# Mutating a nanobody against a bacterial M67 family metallopeptidase

Target, an M67 family metallopeptidase: MKVRISRGILEQIMSEAAADGNEVCGLLLGEGRRIRAIRPAANVAADPARHFELDPAVLIAAYRAARGGGARIIGHYHSHPGGVAVPSATDAACAMADGSLWLIVGGGAARLWVATGEDENARFVEALLDIL

Starting nanobody, numbered sequentially along the chain: QVQLQESGGGLVQPGGSLRLSCAASGSISGILMMGWYRQAPGKQREQVATIFSDGDADYADSVKGRFTISRDNAKNTVYLQMNSLKPEDTAVYYCNALSLLPRFNRKESWGQGTQVTVSS

Predicted starting complex, target first:
Amino acid sequence: MKVRISRGILEQIMSEAAADGNEVCGLLLGEGRRIRAIRPAANVAADPARHFELDPAVLIAAYRAARGGGARIIGHYHSHPGGVAVPSATDAACAMADGSLWLIVGGGAARLWVATGEDENARFVEALLDIL
Amino acid sequence: QVQLQESGGGLVQPGGSLRLSCAASGSISGILMMGWYRQAPGKQREQVATIFSDGDADYADSVKGRFTISRDNAKNTVYLQMNSLKPEDTAVYYCNALSLLPRFNRKESWGQGTQVTVSS
């Protein structure tokens, strides 16, 4: 599976992650296999260096915009400061088998994962980023 | 998990009014929005009204000015006040909630539906 993303969007995500000792996070907006935009969100977790929770206000605004004809929420991105661009055990345990995109940044890399379900268990399958 | 229980449907004459209620229970602290959808026979389910956790509301164009969505936070209940009802409003009305779960997971919850019939 290949998912398209512009170099500018990817560079923005990487830059935000590199500049922050906490986990950064935000929304991926677009359709299907195309990330058209991002929406950065404040990390409102109690321990943001090790966990992330997206600011709900950003999520509400994105849903309102999508209902008005804007781009849909197709996934999220987050960073692993000091870690690797692979879903953690916590990510795997929490994932819903909904086909959403998980763009994870760590170790100077960005890797894209799809939360999919076979046999009623969610799992991650790596997707290829096709940089435009 | 969120459970939704609808009430208030029924038969009403054109021009009449009904108030639908939807009580939410379970893991309600993560709810981002609640609302009402409707489905008439042979048609796709369509959005009617949505109330967001910040208090703002959206309406379908066909119901603006006639329907009002509101929330009683103490009862975790959302209401749809439907005035000036028309035969075109006849449908099964479904309560819906969208919840934010850990690690950005999202889950929709649906009620079983309540019939609204507008007929002379």

Nothing was measured in the lab: all structures were predicted, and each effect was judged from the computed interface.

## Step 1: F52W

Phe52, in the nanobody's CDR2, rested against the target's helical residues Ile60 and Arg64. With tryptophan there, the design underperformed the starting baseline in silico and was dropped. It could not be placed reliably on the target, so a poor fit for the larger ring was only a guess.

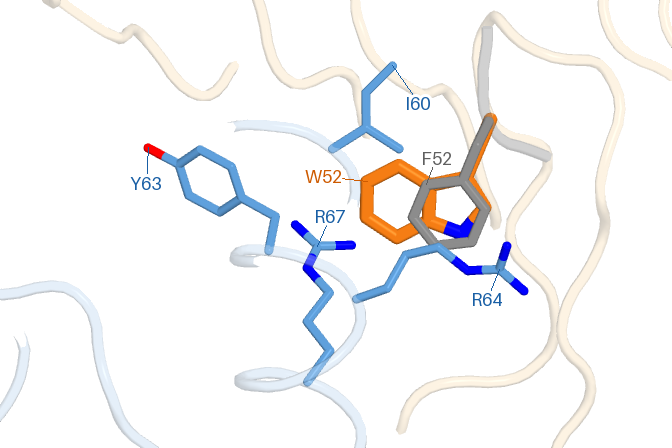
F52W beside target Ile60, Tyr63, Arg64 and Arg67, with the old side chain gray, the new one orange and target residues blue. In every panel, a dashed line is a polar contact in that particular model; some don't hold up in repeat predictions, and the text doesn't count them.

## Step 2: M33H+R103Q+F104L

Met33 in CDR1 touched target Tyr63. In CDR3, Arg103 formed a salt bridge with target Asp91, and Phe104 sat in a largely hydrophobic target pocket including Leu27, Leu54, Leu59 and Ile73. This mutant underperformed the baseline by a wide margin and was discarded. No dependable complex was predicted. Lost charge and a less well filled pocket were plausible causes, but the mutations could not be separated.

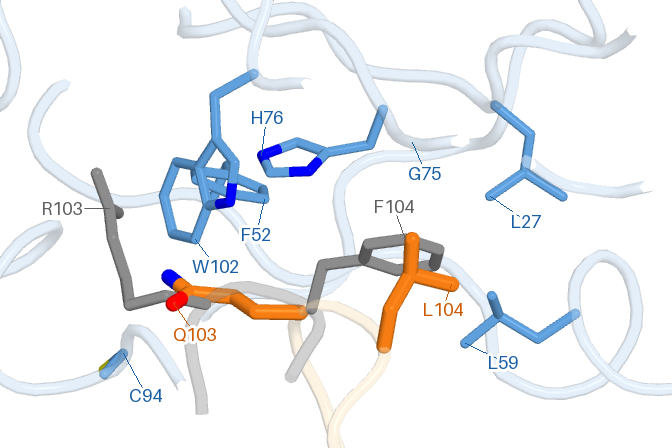
R103Q and F104L among target Leu27, Phe52, Leu59, His76 and Cys94.

## Step 3: L32F+F52Y

Leu32 in CDR1 lay against target Leu59 and Ile60, and the nanobody's Phe52 against target Ile60 and Arg64. The pair outperformed the baseline in silico and was carried forward. Phe32 now met target Leu59 and Tyr63, while Tyr52 kept its predecessor's packing. A hydroxyl might suit the target's nearby arginines, though this step isolated neither mutation.

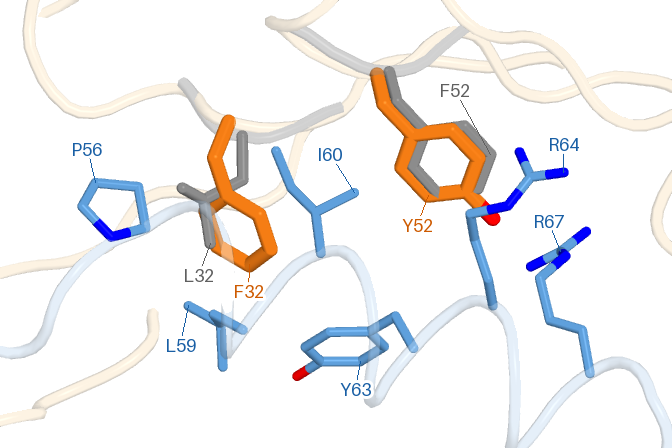
L32F and F52Y with target Leu59, Ile60, Tyr63, Arg64 and Arg67.

## Step 4: Y52A+D58E+L98I

In CDR2, Tyr52 covered target Ile60 and Arg64, and Asp58 only grazed target Arg64 and Arg67. Leu98 in CDR3 leaned on target Tyr63. The combination underperformed badly, leaving the baseline unchanged. Its position on the target was uncertain. Removing the aromatic ring was the obvious suspect, but either conservative mutation could have contributed.

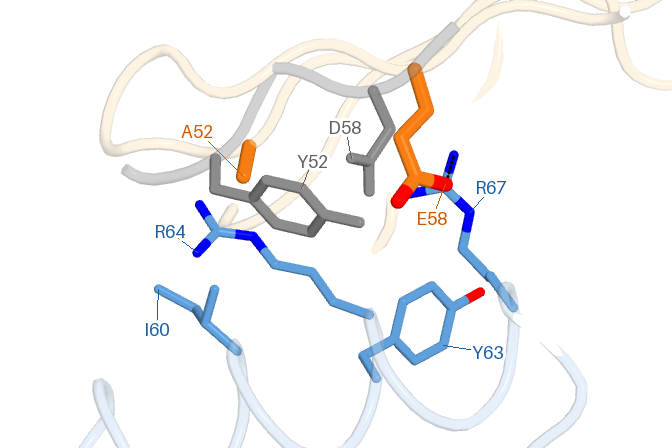
Y52A and D58E near target Ile60, Tyr63, Arg64 and Arg67.

## Step 5: F104W

The nanobody's Phe104 was surrounded by target Leu27, Phe52, Leu54, Leu59, Ile73 and His76. Tryptophan outperformed it in silico and joined the baseline. The indole gave up target Leu27, Leu59 and Ile73, reached Gly75 and Ser100, and hydrogen-bonded to His76. The pocket apparently rewarded a large ring with a polar NH. Next door, the nanobody's Arg103 gained a backbone hydrogen bond to target Glu53 while losing Glu23, His78 and Thr90.

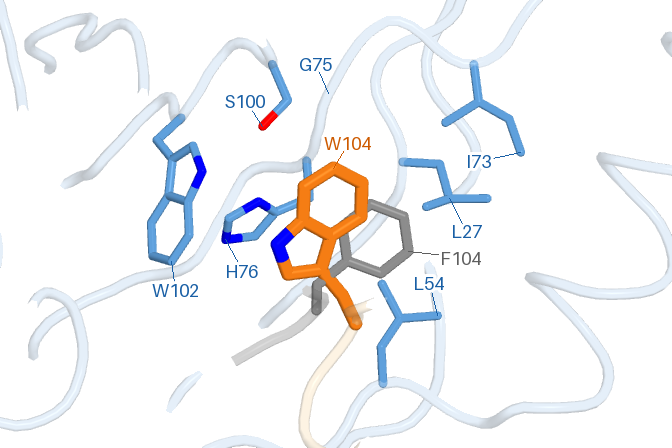
F104W amid target Leu27, Leu54, Gly75, His76 and Ser100.

## Step 6: T50W+D56N+L100K

In CDR2, Thr50 hydrogen-bonded to target Arg67 and Asp56 made a salt bridge with target Arg64. Leu100 in CDR3 touched target Leu59 and Ile60. Together the mutations outperformed the baseline, and all were kept.

Trp50 lay against target Arg67, which gained a hydrogen bond to framework Gln47, and Asn56 stayed on target Arg64 without the charge pairing. Lys100 still touched target Leu59 and added a salt bridge to Glu53. These gains presumably outweighed the losses, which included the nanobody's Arg106 packing against target Tyr63 and pairing with Asp98. No single mutation could be credited.

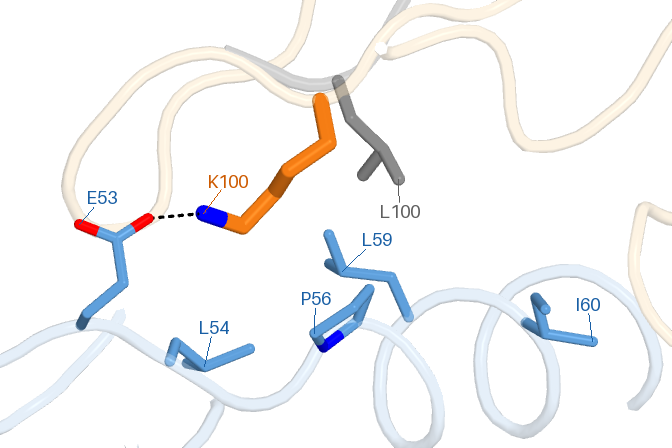
L100K alongside target Glu53, Pro56, Leu59 and Ile60.

## Step 7: R103Y

The nanobody's Arg103 ran along target Phe52 and Cys94 and paired with Asp91, while its backbone hydrogen-bonded to target Glu53 and Leu54. In silico, tyrosine greatly underperformed the baseline, so arginine stayed. The mutant kept the packing and those backbone bonds and reached target Thr90, but lost the salt bridge and a hydrogen bond to the backbone of target Phe52. Extra packing seemed a poor substitute for those polar interactions.

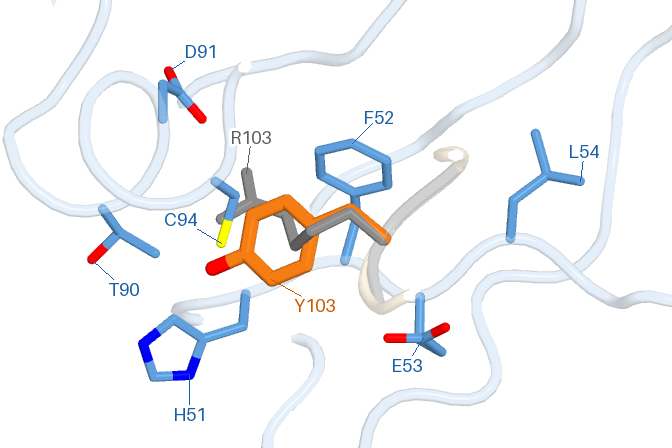
R103Y with target Phe52, Glu53, Thr90, Asp91 and Cys94.

## Step 8: F32L

This mutation restored the original CDR1 leucine where Phe32 had contacted target Leu59 and Tyr63. The revertant outperformed the baseline and replaced it. Leu32 settled against target Pro56 and Leu59, and the neighboring Met33 picked up target Ile60, perhaps because the smaller side chain left it room. In hindsight, F52Y had probably driven the gain in step 3, although the background had since changed.

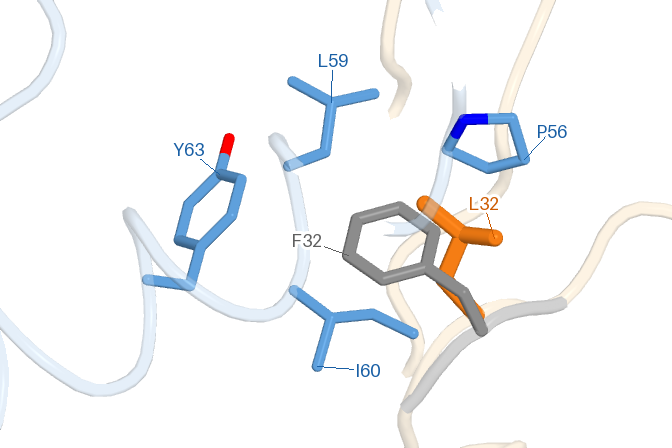
F32L next to target Pro56, Leu59, Ile60 and Tyr63.

## Step 9: R103F

In the new baseline, CDR3's Arg103 still touched target Phe52 and Cys94 and paired with Asp91. Phenylalanine underperformed it in silico and was set aside. Like tyrosine, it preserved the backbone hydrogen bonds and added target Thr90, but offered Asp91 no countercharge, which was the likely cost.

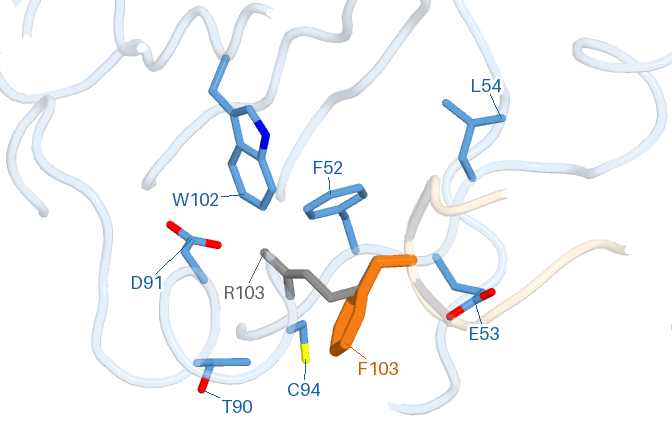
R103F among target Phe52, Thr90, Asp91 and Cys94.

## Step 10: Y52F+R103F

The nanobody's Tyr52 lay on target Ile60 and Arg64 and by now hydrogen-bonded to Arg67, while its Arg103 held target Asp91. The double mutant underperformed heavily and was not kept. Both new rings retained the packing, but the bond to Arg67 and the bridge to Asp91 disappeared. Because R103F alone had cost less against the same baseline, the tyrosine hydroxyl appeared to matter.

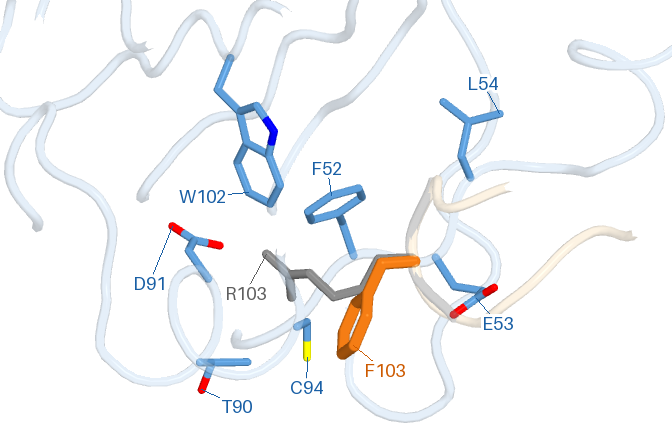
R103F, from the double mutant, with target Phe52, Thr90, Asp91 and Cys94.

## Step 11: N56R

Asn56 in CDR2 sat against target Arg64. Arginine here underperformed the baseline severely in silico, and asparagine was retained. The prediction gave no trustworthy arrangement to inspect. Since aspartate and asparagine had both been accommodated, a long, positive side chain probably crowded or repelled Arg64.

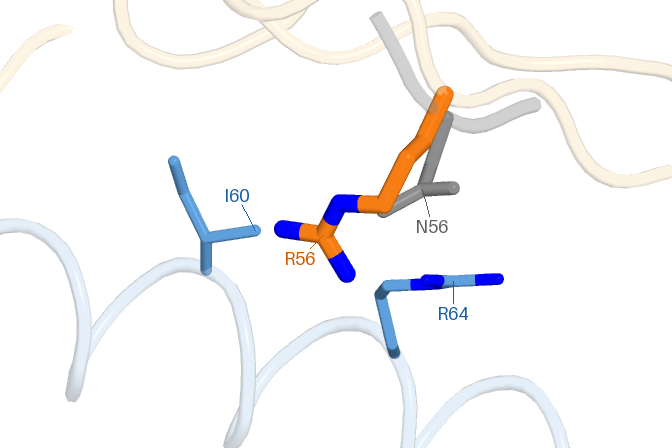
N56R overlaid on the earlier design's pose, beside target Ile60 and Arg64.

## Step 12: A57P+R103K

Ala57 in CDR2 just brushed target Arg64, and Arg103 in CDR3 engaged target Phe52, Cys94 and Asp91. This pair underperformed, and the baseline stood. Lys103 preserved the salt bridge, Pro57 made no consistent contact, and framework Gln47 lost its hydrogen bond to target Arg67. Proline may have strained CDR2, or lysine may have been an imperfect replacement for the broad guanidinium group.

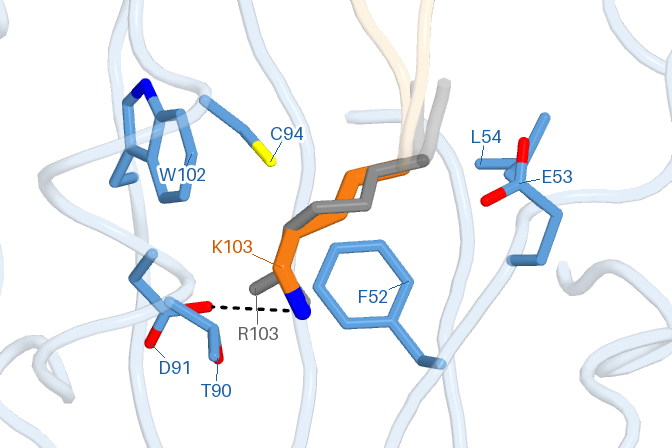
R103K near target Phe52, Thr90, Asp91 and Cys94.

## Step 13: L98M+R103S

Both mutations fell in CDR3, where Leu98 contacted target Tyr63 and Arg103 paired with target Asp91. The variant underperformed the baseline in silico and was dropped. Met98 still met Tyr63, and Ser103 kept the backbone hydrogen bonds and the contacts with target Phe52 and Cys94. The missing salt bridge was the simplest explanation, though methionine was never tested alone.

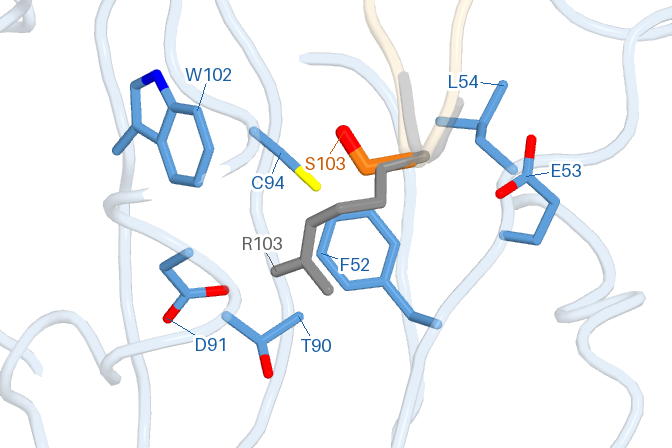
R103S beside target Phe52, Glu53, Leu54, Asp91 and Cys94.

## Step 14: D58E

By this stage, Asp58 in CDR2 formed a salt bridge with target Arg64. Glutamate, longer by a methylene, underperformed the baseline and was not adopted. It made the same bridge, while the nanobody's Leu32 and Lys100 gained contacts with target Ile60 and Pro56, respectively. The contacts did not explain this result.

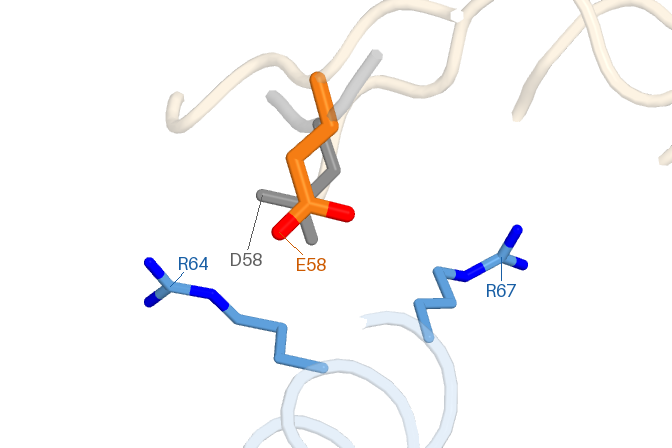
D58E facing target Arg64 and Arg67.

## Step 15: Y52Q+R103Y

The nanobody's Tyr52 spanned target Ile60, Arg64 and Arg67, and its Arg103 bridged to target Asp91. With both replaced, the design underperformed by a large margin in silico and was rejected. Gln52 hydrogen-bonded to Arg64 but lost the ring's packing and the bond to Arg67, and Tyr103 again lacked the salt bridge. The nanobody's Gln47, Asn56 and Arg106 also lost interactions. R103Y had already been very costly alone, so glutamine's share was unclear.

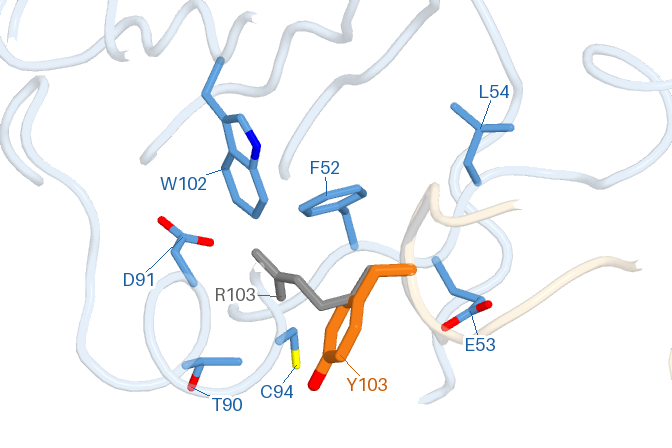
R103Y, from the double mutant, with target Phe52, Thr90, Asp91 and Cys94.

## The final design: T50W+F52Y+D56N+L100K+F104W

The best design was the baseline established in step 8. It far outperformed the starting nanobody in silico, and its interface was predicted with confidence.

Final sequence: QVQLQESGGGLVQPGGSLRLSCAASGSISGILMMGWYRQAPGKQREQVAWIYSDGNADYADSVKGRFTISRDNAKNTVYLQMNSLKPEDTAVYYCNALSKLPRWNRKESWGQGTQVTVSS

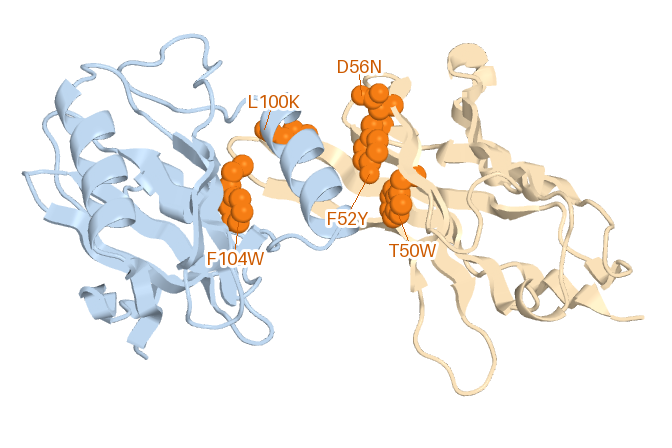
The whole final complex, with the target pale blue, the nanobody pale orange and side chains that differ from the start as orange spheres.

## What the predictions favored

In CDR3, the predictions favored tryptophan at 104, filling the pocket and hydrogen-bonding to target His76, and arginine at 103, opposite target Asp91. Every variant that replaced Arg103 underperformed. Lys100 complemented target Glu53, although it was only tested as part of a group.

Along the target helix, the modelled interface covered Pro56, Leu59, Ile60 and Tyr63 with the nanobody's nonaromatic hydrophobic residues Leu32, Met33 and Leu98. Target Arg64 and Arg67 were best met by aromatic, polar and acidic side chains in CDR2: tyrosine at 52, aspartate at 58, and the jointly introduced Trp50 and Asn56.

The predictions argued most strongly against arginine at 56 and tyrosine at 103, and more generally against removing the positive charge at 103. They also disfavored extra bulk as Phe32, Trp52 or Glu58 in the nanobody. Where a larger side chain helped on its own, at 104, it brought a new hydrogen bond with it.